The starting design is a 77-residue minibinder that lays two helices against its target, a chemotaxis phosphatase CheX-like domain-containing protein from Thermodesulfobacteriota.

Target: MQASSISDYIKKAVEEVIGTYLAKTPVLKDTKVKRENTELKDISVIIGLASEKLEGVFIVSYDKRIIFDFMKNVLGENVEEINKDVIDAGGELTNQICGVFRREFEKTGITLQASTPSIVTGKDHKIEIPSKIPRMVFLYQIDGNKDLMIEFGLVKK

Starting binder: NPVIDLLLEAMFVFALGEEEAELTMKYKKLNLAYIVRDGRGAFYISDEDGDEIEVIPPADEITAEIALKVIEVLESN

Co-folded model of the target and the binder:
């Protein structure tokens, strides 16, 4: 088993999707284990992952301007505030990232099923998973000032 | 950060219930390993001469506390 494979799948997913839909190259700024003080961004999207033996969580937390850019580039819509369409677009962008990740993860021989996205917004929102699962954090920046943060954790059922 | 890579793979190995596994890396002048024998896993941190600094066995699971402890030991040495 190759160390680093799961990290490469995450990196591929972010780079492919952001490149495809935003024509931008995200820059990985940091990787770490999630701590209590790790702050979420403007819009957070949670996808549950499962297979026969495994369960996990795939969270992407966005600077809202990333979702605005996605809507502009893909839908031709200009938005300036979080509304229902922005929330739906955040879910869709996250489905795309998670979809590429799951495709890459199949190299392990395991097919992960994904839940529908759950979306959380609000000033200083927090996401509590009732589990001691370590979540690994990948902090990306787009355009030098728009954060995209991925949290991933995996455990046996 | 290659420590995160090893931690992710250790979580995966543990979640699958692997009976035997060995994941190793260098972190500065330290060696980090996650080794499973007979289905029992532990993290091992040693210095550049191979002398043991810390052994961190997962109890029933690799928790956030365990992952953070690995980071703490590596950063403190």
């Amino acid at each position: 088993m190759q160390a680093s494979s799961i990290s490469d799948y995450i990196k591929k997913a972010v780079e492919e999707v952001i490149g495809t839909y935003l024509a931008k190259t995200p820059v990985l700024k940091d990787t770490k284990v999630k701590r209590e003080n790790t702050e979420l961004k403007d819009i957070s999207v949670i996808i549950g992952l499962a297979s026969e033996k495994l369960e996990g969580v795939f969270i992407v937390s966005y600077d809202k301007r990333i979702i605005f850019d996605f809507m502009k580039n893909v839908l031709g819509e200009n938005v300036e505030e979080i509304n229902k369409d922005v929330i739906d677009a955040g879910g869709e962008l996250t489905n795309q990232i998670c979809g590429v990740f799951r495709r890459e993860f199949e190299k392990t021989g395991i097919t992960l099923q994904a839940s529908t996205p759950s979306i959380v917004t609000g000033k200083d929102h927090k996401i509590e998973i009732p589990s001691k699962i370590p979540r690994m954090v990948f902090l990306y920046q787009i355009d030098g000032n728009k954060d995209l943060m991925i949290e991933f954790g995996l455990v046996k059922k | 950060n290659p420590v995160i890579d090893l931690l992710l793979e250790a979580m995966f190995v543990f979640a699958l219930g692997e009976e035997e596994a060995e994941l190793t890396m260098k972190y500065k002048k330290l060696n980090l390993a996650y080794i499973v024998r007979d289905g029992r896993g532990a993290f091992y941190i040693s210095d550049e001469d191979g002398d043991e600094i810390e052994v961190i066995p997962p109890a029933d699971e690799i928790t956030a506390e365990i992952a953070l402890k690995v980071i703490e030991v590596l950063e403190s040495n």

The binder's first helix sets I4, L7, L8, M11 and F12 on a largely hydrophobic surface, while its second meets the target around V33, R35 and P134. All structures and outcomes here are computed predictions and may not reflect real binding. Each round makes substitutions in the best binder so far, called the reference.

Round 1. First-helix A15 touches target K156, and second-helix L68 rests on target V33 and R35. Is predicted binding better with A to M at position 15 and L to Y at position 68?

Result: No, far worse. M15 adds target L54 and V155, and Y68 hydrogen-bonds to the target backbone from V33 to R35. These added contacts do not explain the decline.

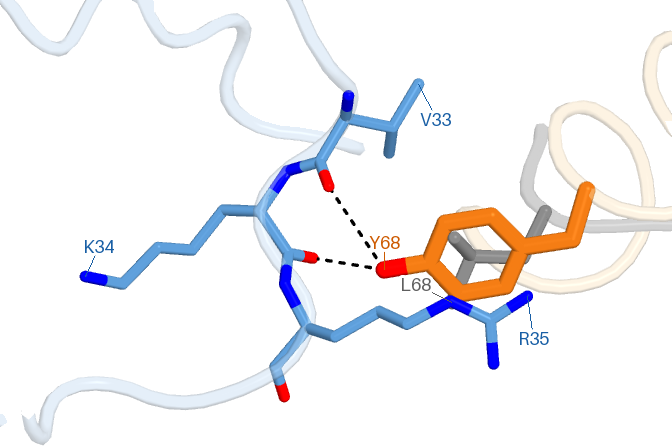
L to Y at position 68 beside target V33, K34 and R35, with the old side chain gray, the new orange and target residues blue. Here and below, any dashes link polar atoms that lie close in one sampled model; the text counts only contacts that most of the models share.

Round 2. In the first helix, L7 touches target M136, while F14 has no lasting contact. Do L to I at position 7 and F to A at position 14 improve predicted affinity?

Result: No, it is about steady, and the reference stays. I7 still meets target M136, suggesting that a similar hydrophobic side chain can serve there.

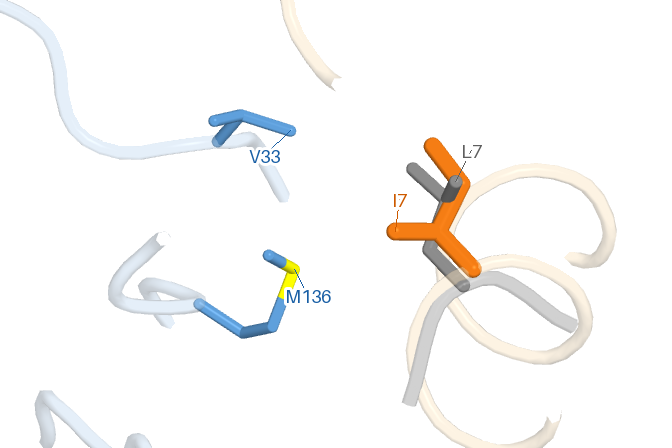
L to I at position 7, with target V33 and M136.

Round 3. Binder L7 lies against target M136, and L68 against target V33 and R35. Do L to F at position 7 and L to E at position 68 make a stronger predicted partner?

Result: No, a weaker one. F7 keeps target M136, while E68 forms a salt bridge with target R35 but leaves V33. The charge pair may not repay the lost hydrophobic contact, though F7 could also contribute.

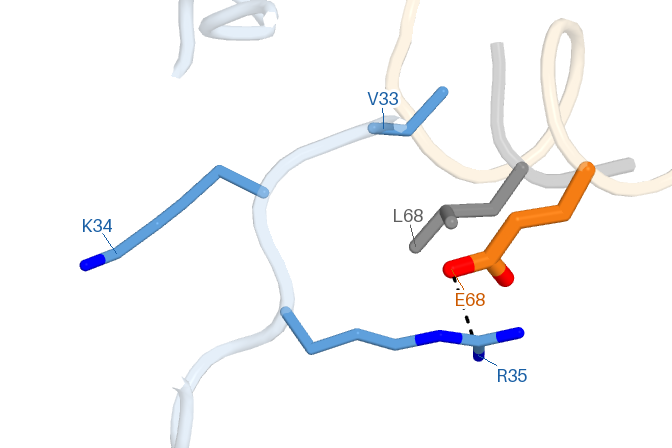
L to E at position 68, with target V33, K34 and R35.

Round 4. First-helix L8 nestles among target I6, S7, M136, F138 and F152. With L to Y at position 8, should we expect improvement?

Result: No, expect a large decline. The binder's placement becomes uncertain, so new contacts cannot be read. Tyrosine is plausibly too bulky and polar for this hydrophobic pocket.

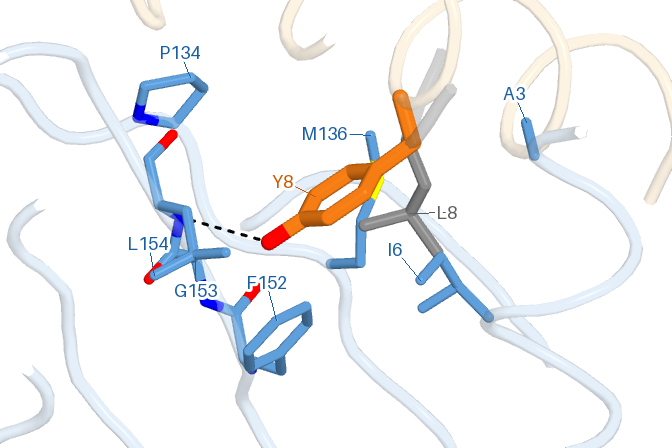
L to Y at position 8, with target I6, M136 and F152.

Round 5. First-helix F12 spans a target patch including I6, L54, F105 and I110, and binder L68 covers target V33 and R35. Does modelled binding get better or worse with F to V at position 12 and L to E at position 68?

Result: Worse, most likely. V12 reaches only target F105, and E68 merely grazes the target. Lost packing at either site could be responsible.

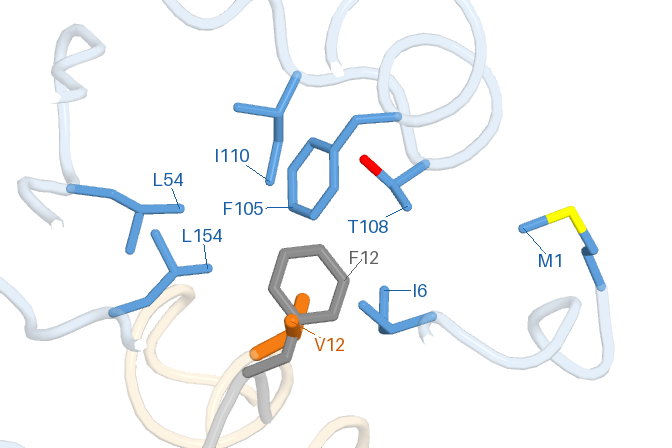
F to V at position 12, with target I6, L54, F105 and I110.

Round 6. Binder A15 touches target K156. Is predicted binding better with A to E at position 15?

Result: No, worse. E15 contacts target V155 and K156 and hydrogen-bonds to the latter's backbone, while binder N1 loses its bond to target T31. A charge beside the hydrophobic patch may cost more in lost hydration than it earns.

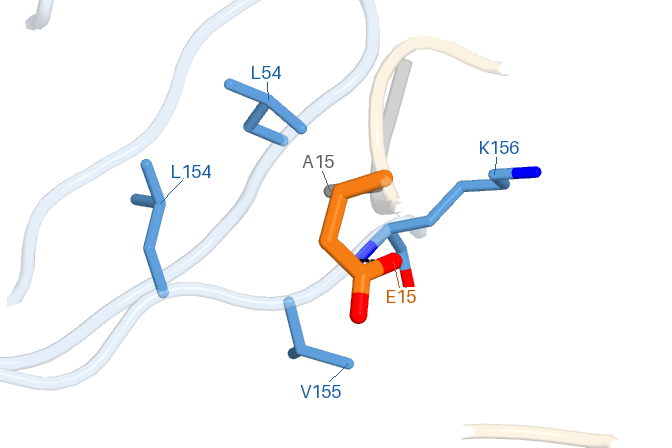
A to E at position 15, with target L54, V155 and K156.

Round 7. Second-helix A64 touches target P134 and shares a backbone hydrogen bond with target K132; binder L68 meets target V33 and R35. Do A to P at position 64 and L to E at position 68 improve predicted affinity?

Result: No, it drops. P64 keeps target P134 but loses the bond, probably because proline has no amide hydrogen. E68 makes little contact, so either substitution may be responsible.

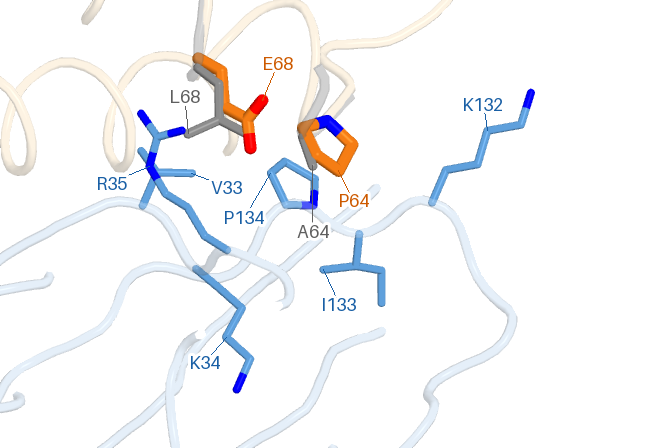
A to P at position 64 and L to E at position 68, with target V33, R35, K132 and P134.

Round 8. Binder loop residue E61 only brushes target K132, and second-helix E72 has no stable partner. Do E to N at position 61 and E to D at position 72 make a stronger predicted binder?

Result: Yes, a stronger one, which becomes the reference. N61 settles against target V155 and K156, hydrogen-bonding to the K156 backbone, and D72 forms a salt bridge with target R35. Binder F14 also reaches target K156. Both new polar links plausibly help, but their effects cannot be separated here.

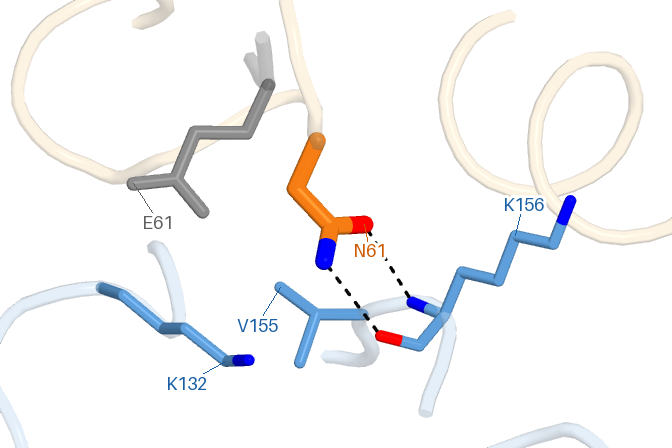
E to N at position 61, with target K132, V155 and K156.

Round 9. In that loop, N61 holds target V155 and K156, and T63 touches target K132. With N to E at position 61 and T to M at position 63, should we expect improvement?

Result: No, expect a steep decline. E61 makes no lasting contact, M63 only skims target P134, and binder I4, L7 and M11 lose target M136. Releasing the loop may unsettle the first helix too.

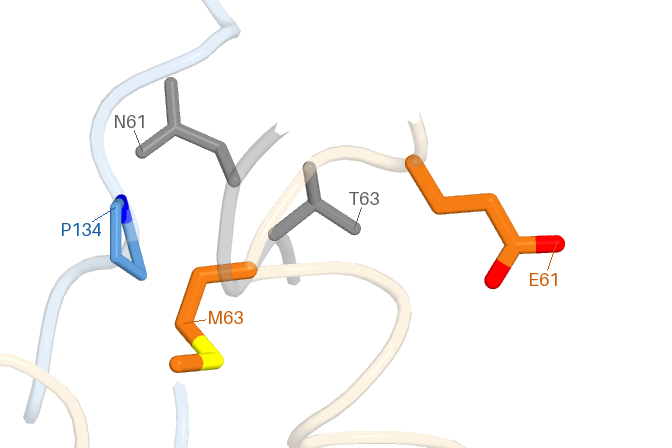
N to E at position 61 and T to M at position 63 near target P134, with the old binder overlaid on the new pose.

Round 10. First-helix D5 touches target S4 and hydrogen-bonds to target S7; binder L8 sits among target I6, M136 and F152. Does modelled binding get better or worse with D to A at position 5 and L to Y at position 8?

Result: Far worse, most likely. No reliable placement emerges. Tyrosine alone does the same in round 4, making it the main suspect.

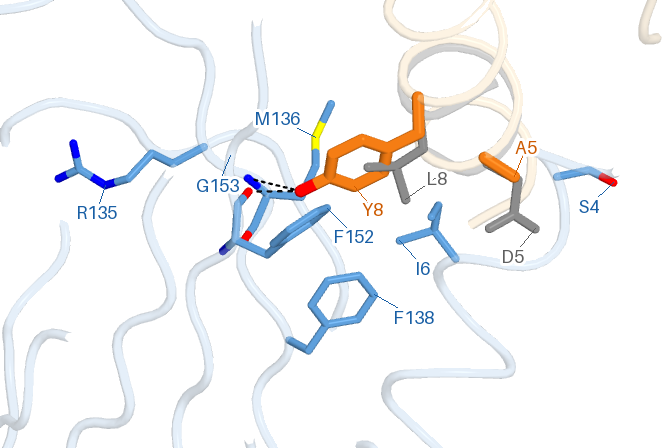
D to A at position 5 and L to Y at position 8, with target S4, I6, M136 and F152.

Round 11. First-helix E9 now lies against target M1 and A3, and F14 against target K156. Is predicted binding better with E to D at position 9 and F to D at position 14?

Result: No, worse. D9 scarcely reaches target S5, D14 just grazes target K156, and binder N61 loses its packing on that lysine. The aspartates may be too short to maintain these contacts.

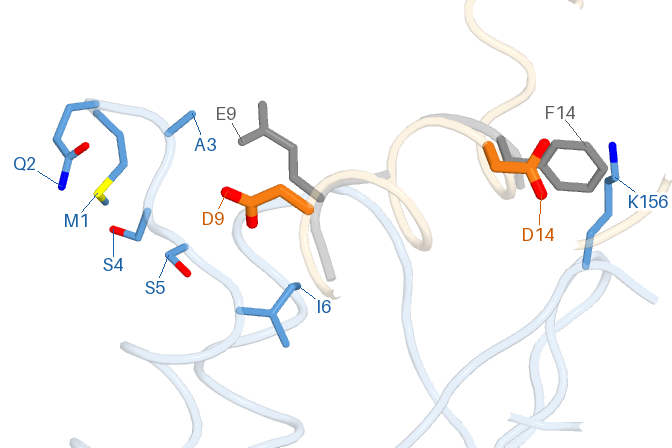
E to D at position 9 and F to D at position 14, with target M1, A3, S5 and K156.

Round 12. Binder D5 touches target S4 and bonds to target S7. Does D to A at position 5 alone improve predicted affinity?

Result: No, it drops. A5 keeps target S4 but cannot hydrogen-bond to the S7 hydroxyl. That loss seems to outweigh the bonds binder E9 gains to the target backbone.

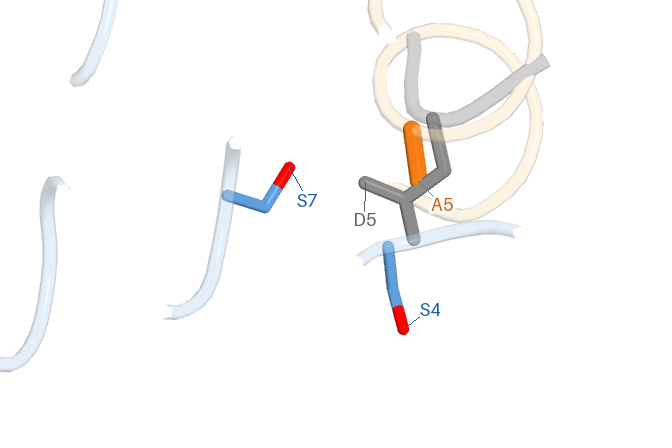
D to A at position 5, with target S4 and S7.

Round 13. Binder E9 rests on target M1 and A3. Does E to I at position 9 make a stronger predicted partner?

Result: No, a weaker one. I9 touches target M1, Q2 and A3, while binder N61 loses its packing on target K156. Glutamate's combination of reach and polarity may suit the target's N-terminal segment better than isoleucine or aspartate does.

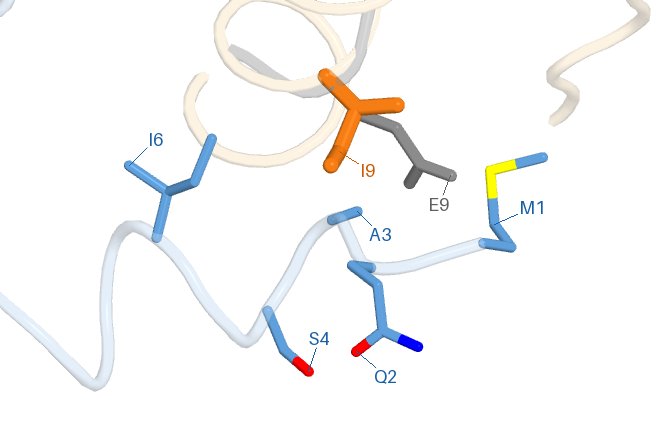
E to I at position 9, with target M1, Q2 and A3.

Round 14. G41, in a binder strand, has no lasting target contact; binder A64 touches target P134 and bonds to the target K132 backbone. With G to A at position 41 and A to Q at position 64, should we expect improvement?

Result: Yes, improvement is expected, and both substitutions join the reference. Q64 keeps target P134 and hydrogen-bonds to the backbones of target K34 and R135. Its long amide side chain probably helps by bridging two loops, though A41, still without contacts, might steady the fold.

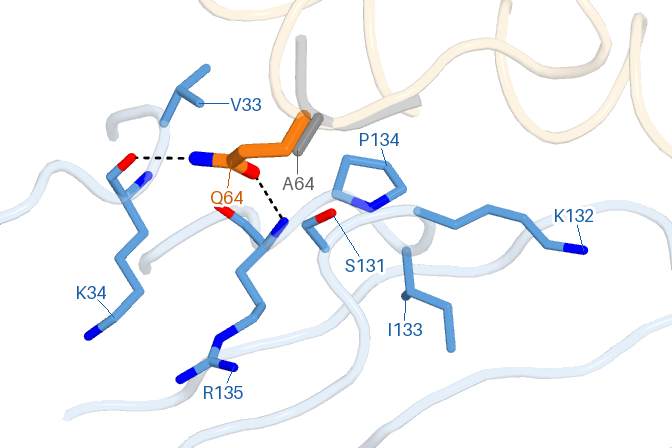
A to Q at position 64, with target K34, K132, P134 and R135.

Round 15. Binder I4 lies on target T31, K32 and M136, and A15 on target K156. Does modelled binding get better or worse with I to T at position 4 and A to W at position 15?

Result: Most likely neither, so the reference stays. W15 reaches target I6, L54, F105, F152 and L154, bonding to the L154 backbone. However, T4 keeps only target T31, and binder F12 loses target F105. Gains and losses may cancel.

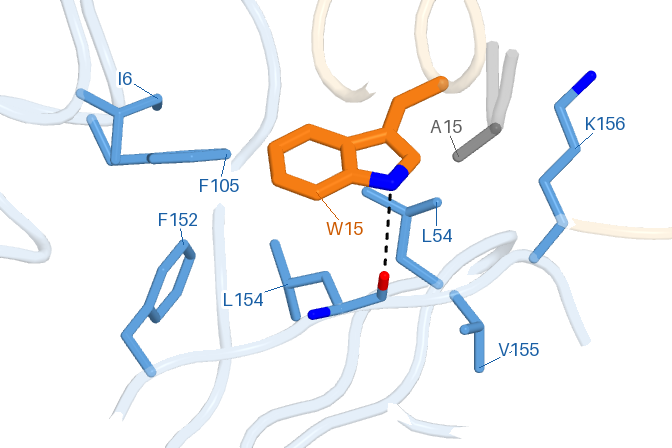
A to W at position 15, with target I6, L54, F105, F152 and L154.

Round 16. Binder F12 now contacts target I6, F105, T108 and I110. Is predicted binding better with F to L at position 12?

Result: Yes, better, and this becomes the reference. L12 retains only target I6, so the contacts do not explain the gain. Leucine may simply fit with less strain than a rigid ring.

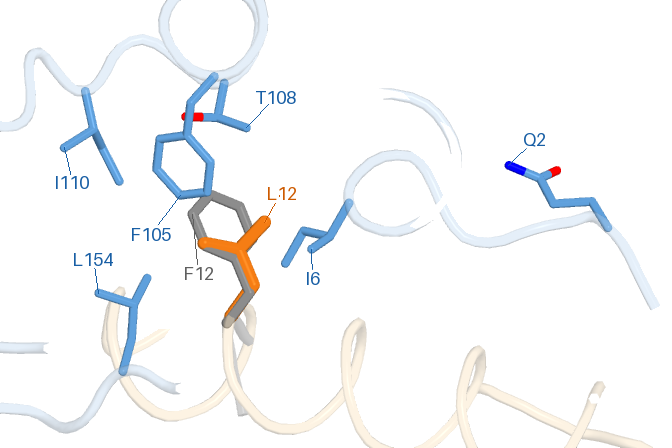
F to L at position 12, with target I6, F105, T108 and I110.

Round 17. Binder loop residue T63 leans on target K132. Does T to Q at position 63 improve predicted affinity?

Result: No, it drops. Q63 still touches target K132, and small shifts around binder N1 and I4 offer no clear explanation. Compact threonine may hold the loop's shape better.

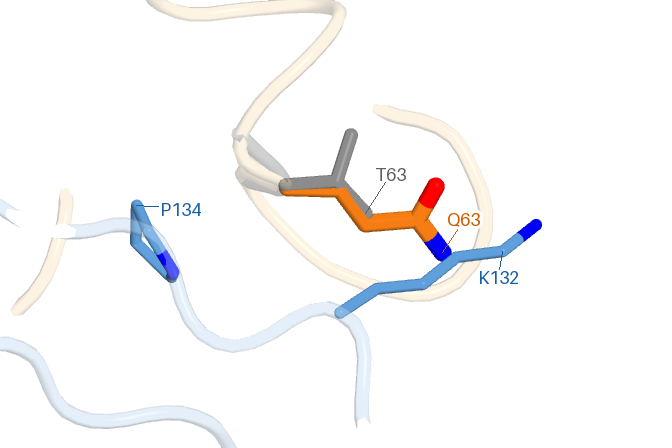
T to Q at position 63, with target K132 and P134.

Round 18. Binder L12 touches target I6. Does L to Y at position 12 make a stronger predicted partner?

Result: No, a weaker one. Y12 reaches target F105, T108 and I110 but leaves I6. Its ring and hydroxyl may sit less comfortably than leucine on this mostly hydrophobic patch.

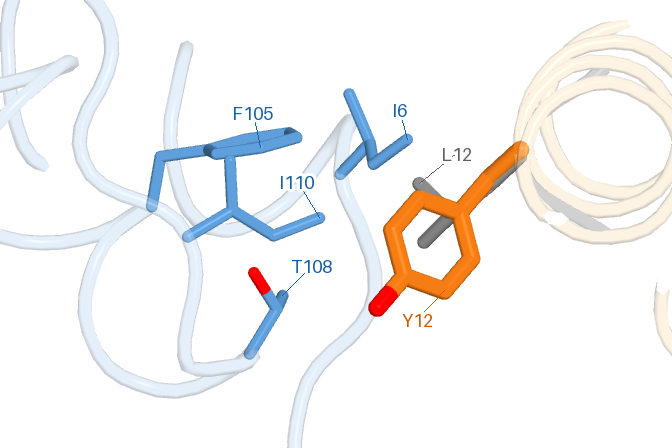
L to Y at position 12, with target I6, F105, T108 and I110.

The best design is the reference from round 16, predicted to bind far better than the start. It carries F to L at position 12, G to A at 41, E to N at 61, A to Q at 64 and E to D at 72.

Final binder: NPVIDLLLEAMLVFALGEEEAELTMKYKKLNLAYIVRDGRAAFYISDEDGDEIEVIPPADNITQEIALKVIDVLESN

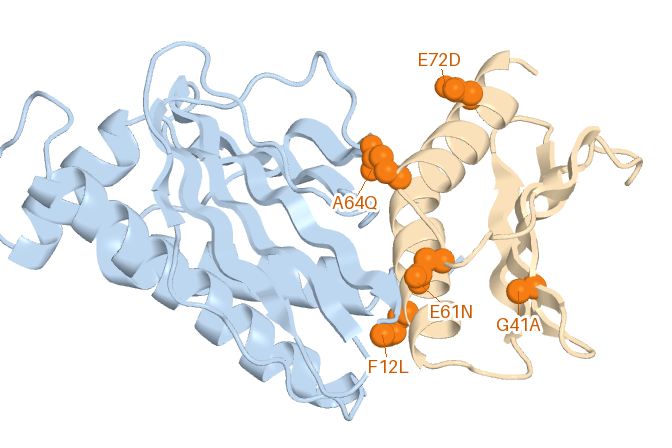
The final complex, with the target pale blue, the binder pale orange and side chains that differ from the start as orange spheres.

Against this target, the predictions favor a hydrophobic helix face bordered by well-placed polar groups. Binder L8 fills the pocket of target I6, M136, F138 and F152, supported by binder I4, L7 and M11, with leucine preferred over aromatic rings at position 12. On the second helix, L68 covers target V33.

At the edges, they favor aspartate at position 5 for target S7, glutamate at 9 and threonine at 63. They also favor asparagine at 61 and glutamine at 64 for the target backbone, and aspartate at 72 for target R35, although each of these arrives alongside another substitution.

The predictions argue most strongly against tyrosine at position 8. They also disfavor glutamate at 15, and every variant replacing L68 fares worse, though none changes it alone. Extra contacts do not by themselves improve predicted binding; the fit and chemistry of each side chain appear to matter more.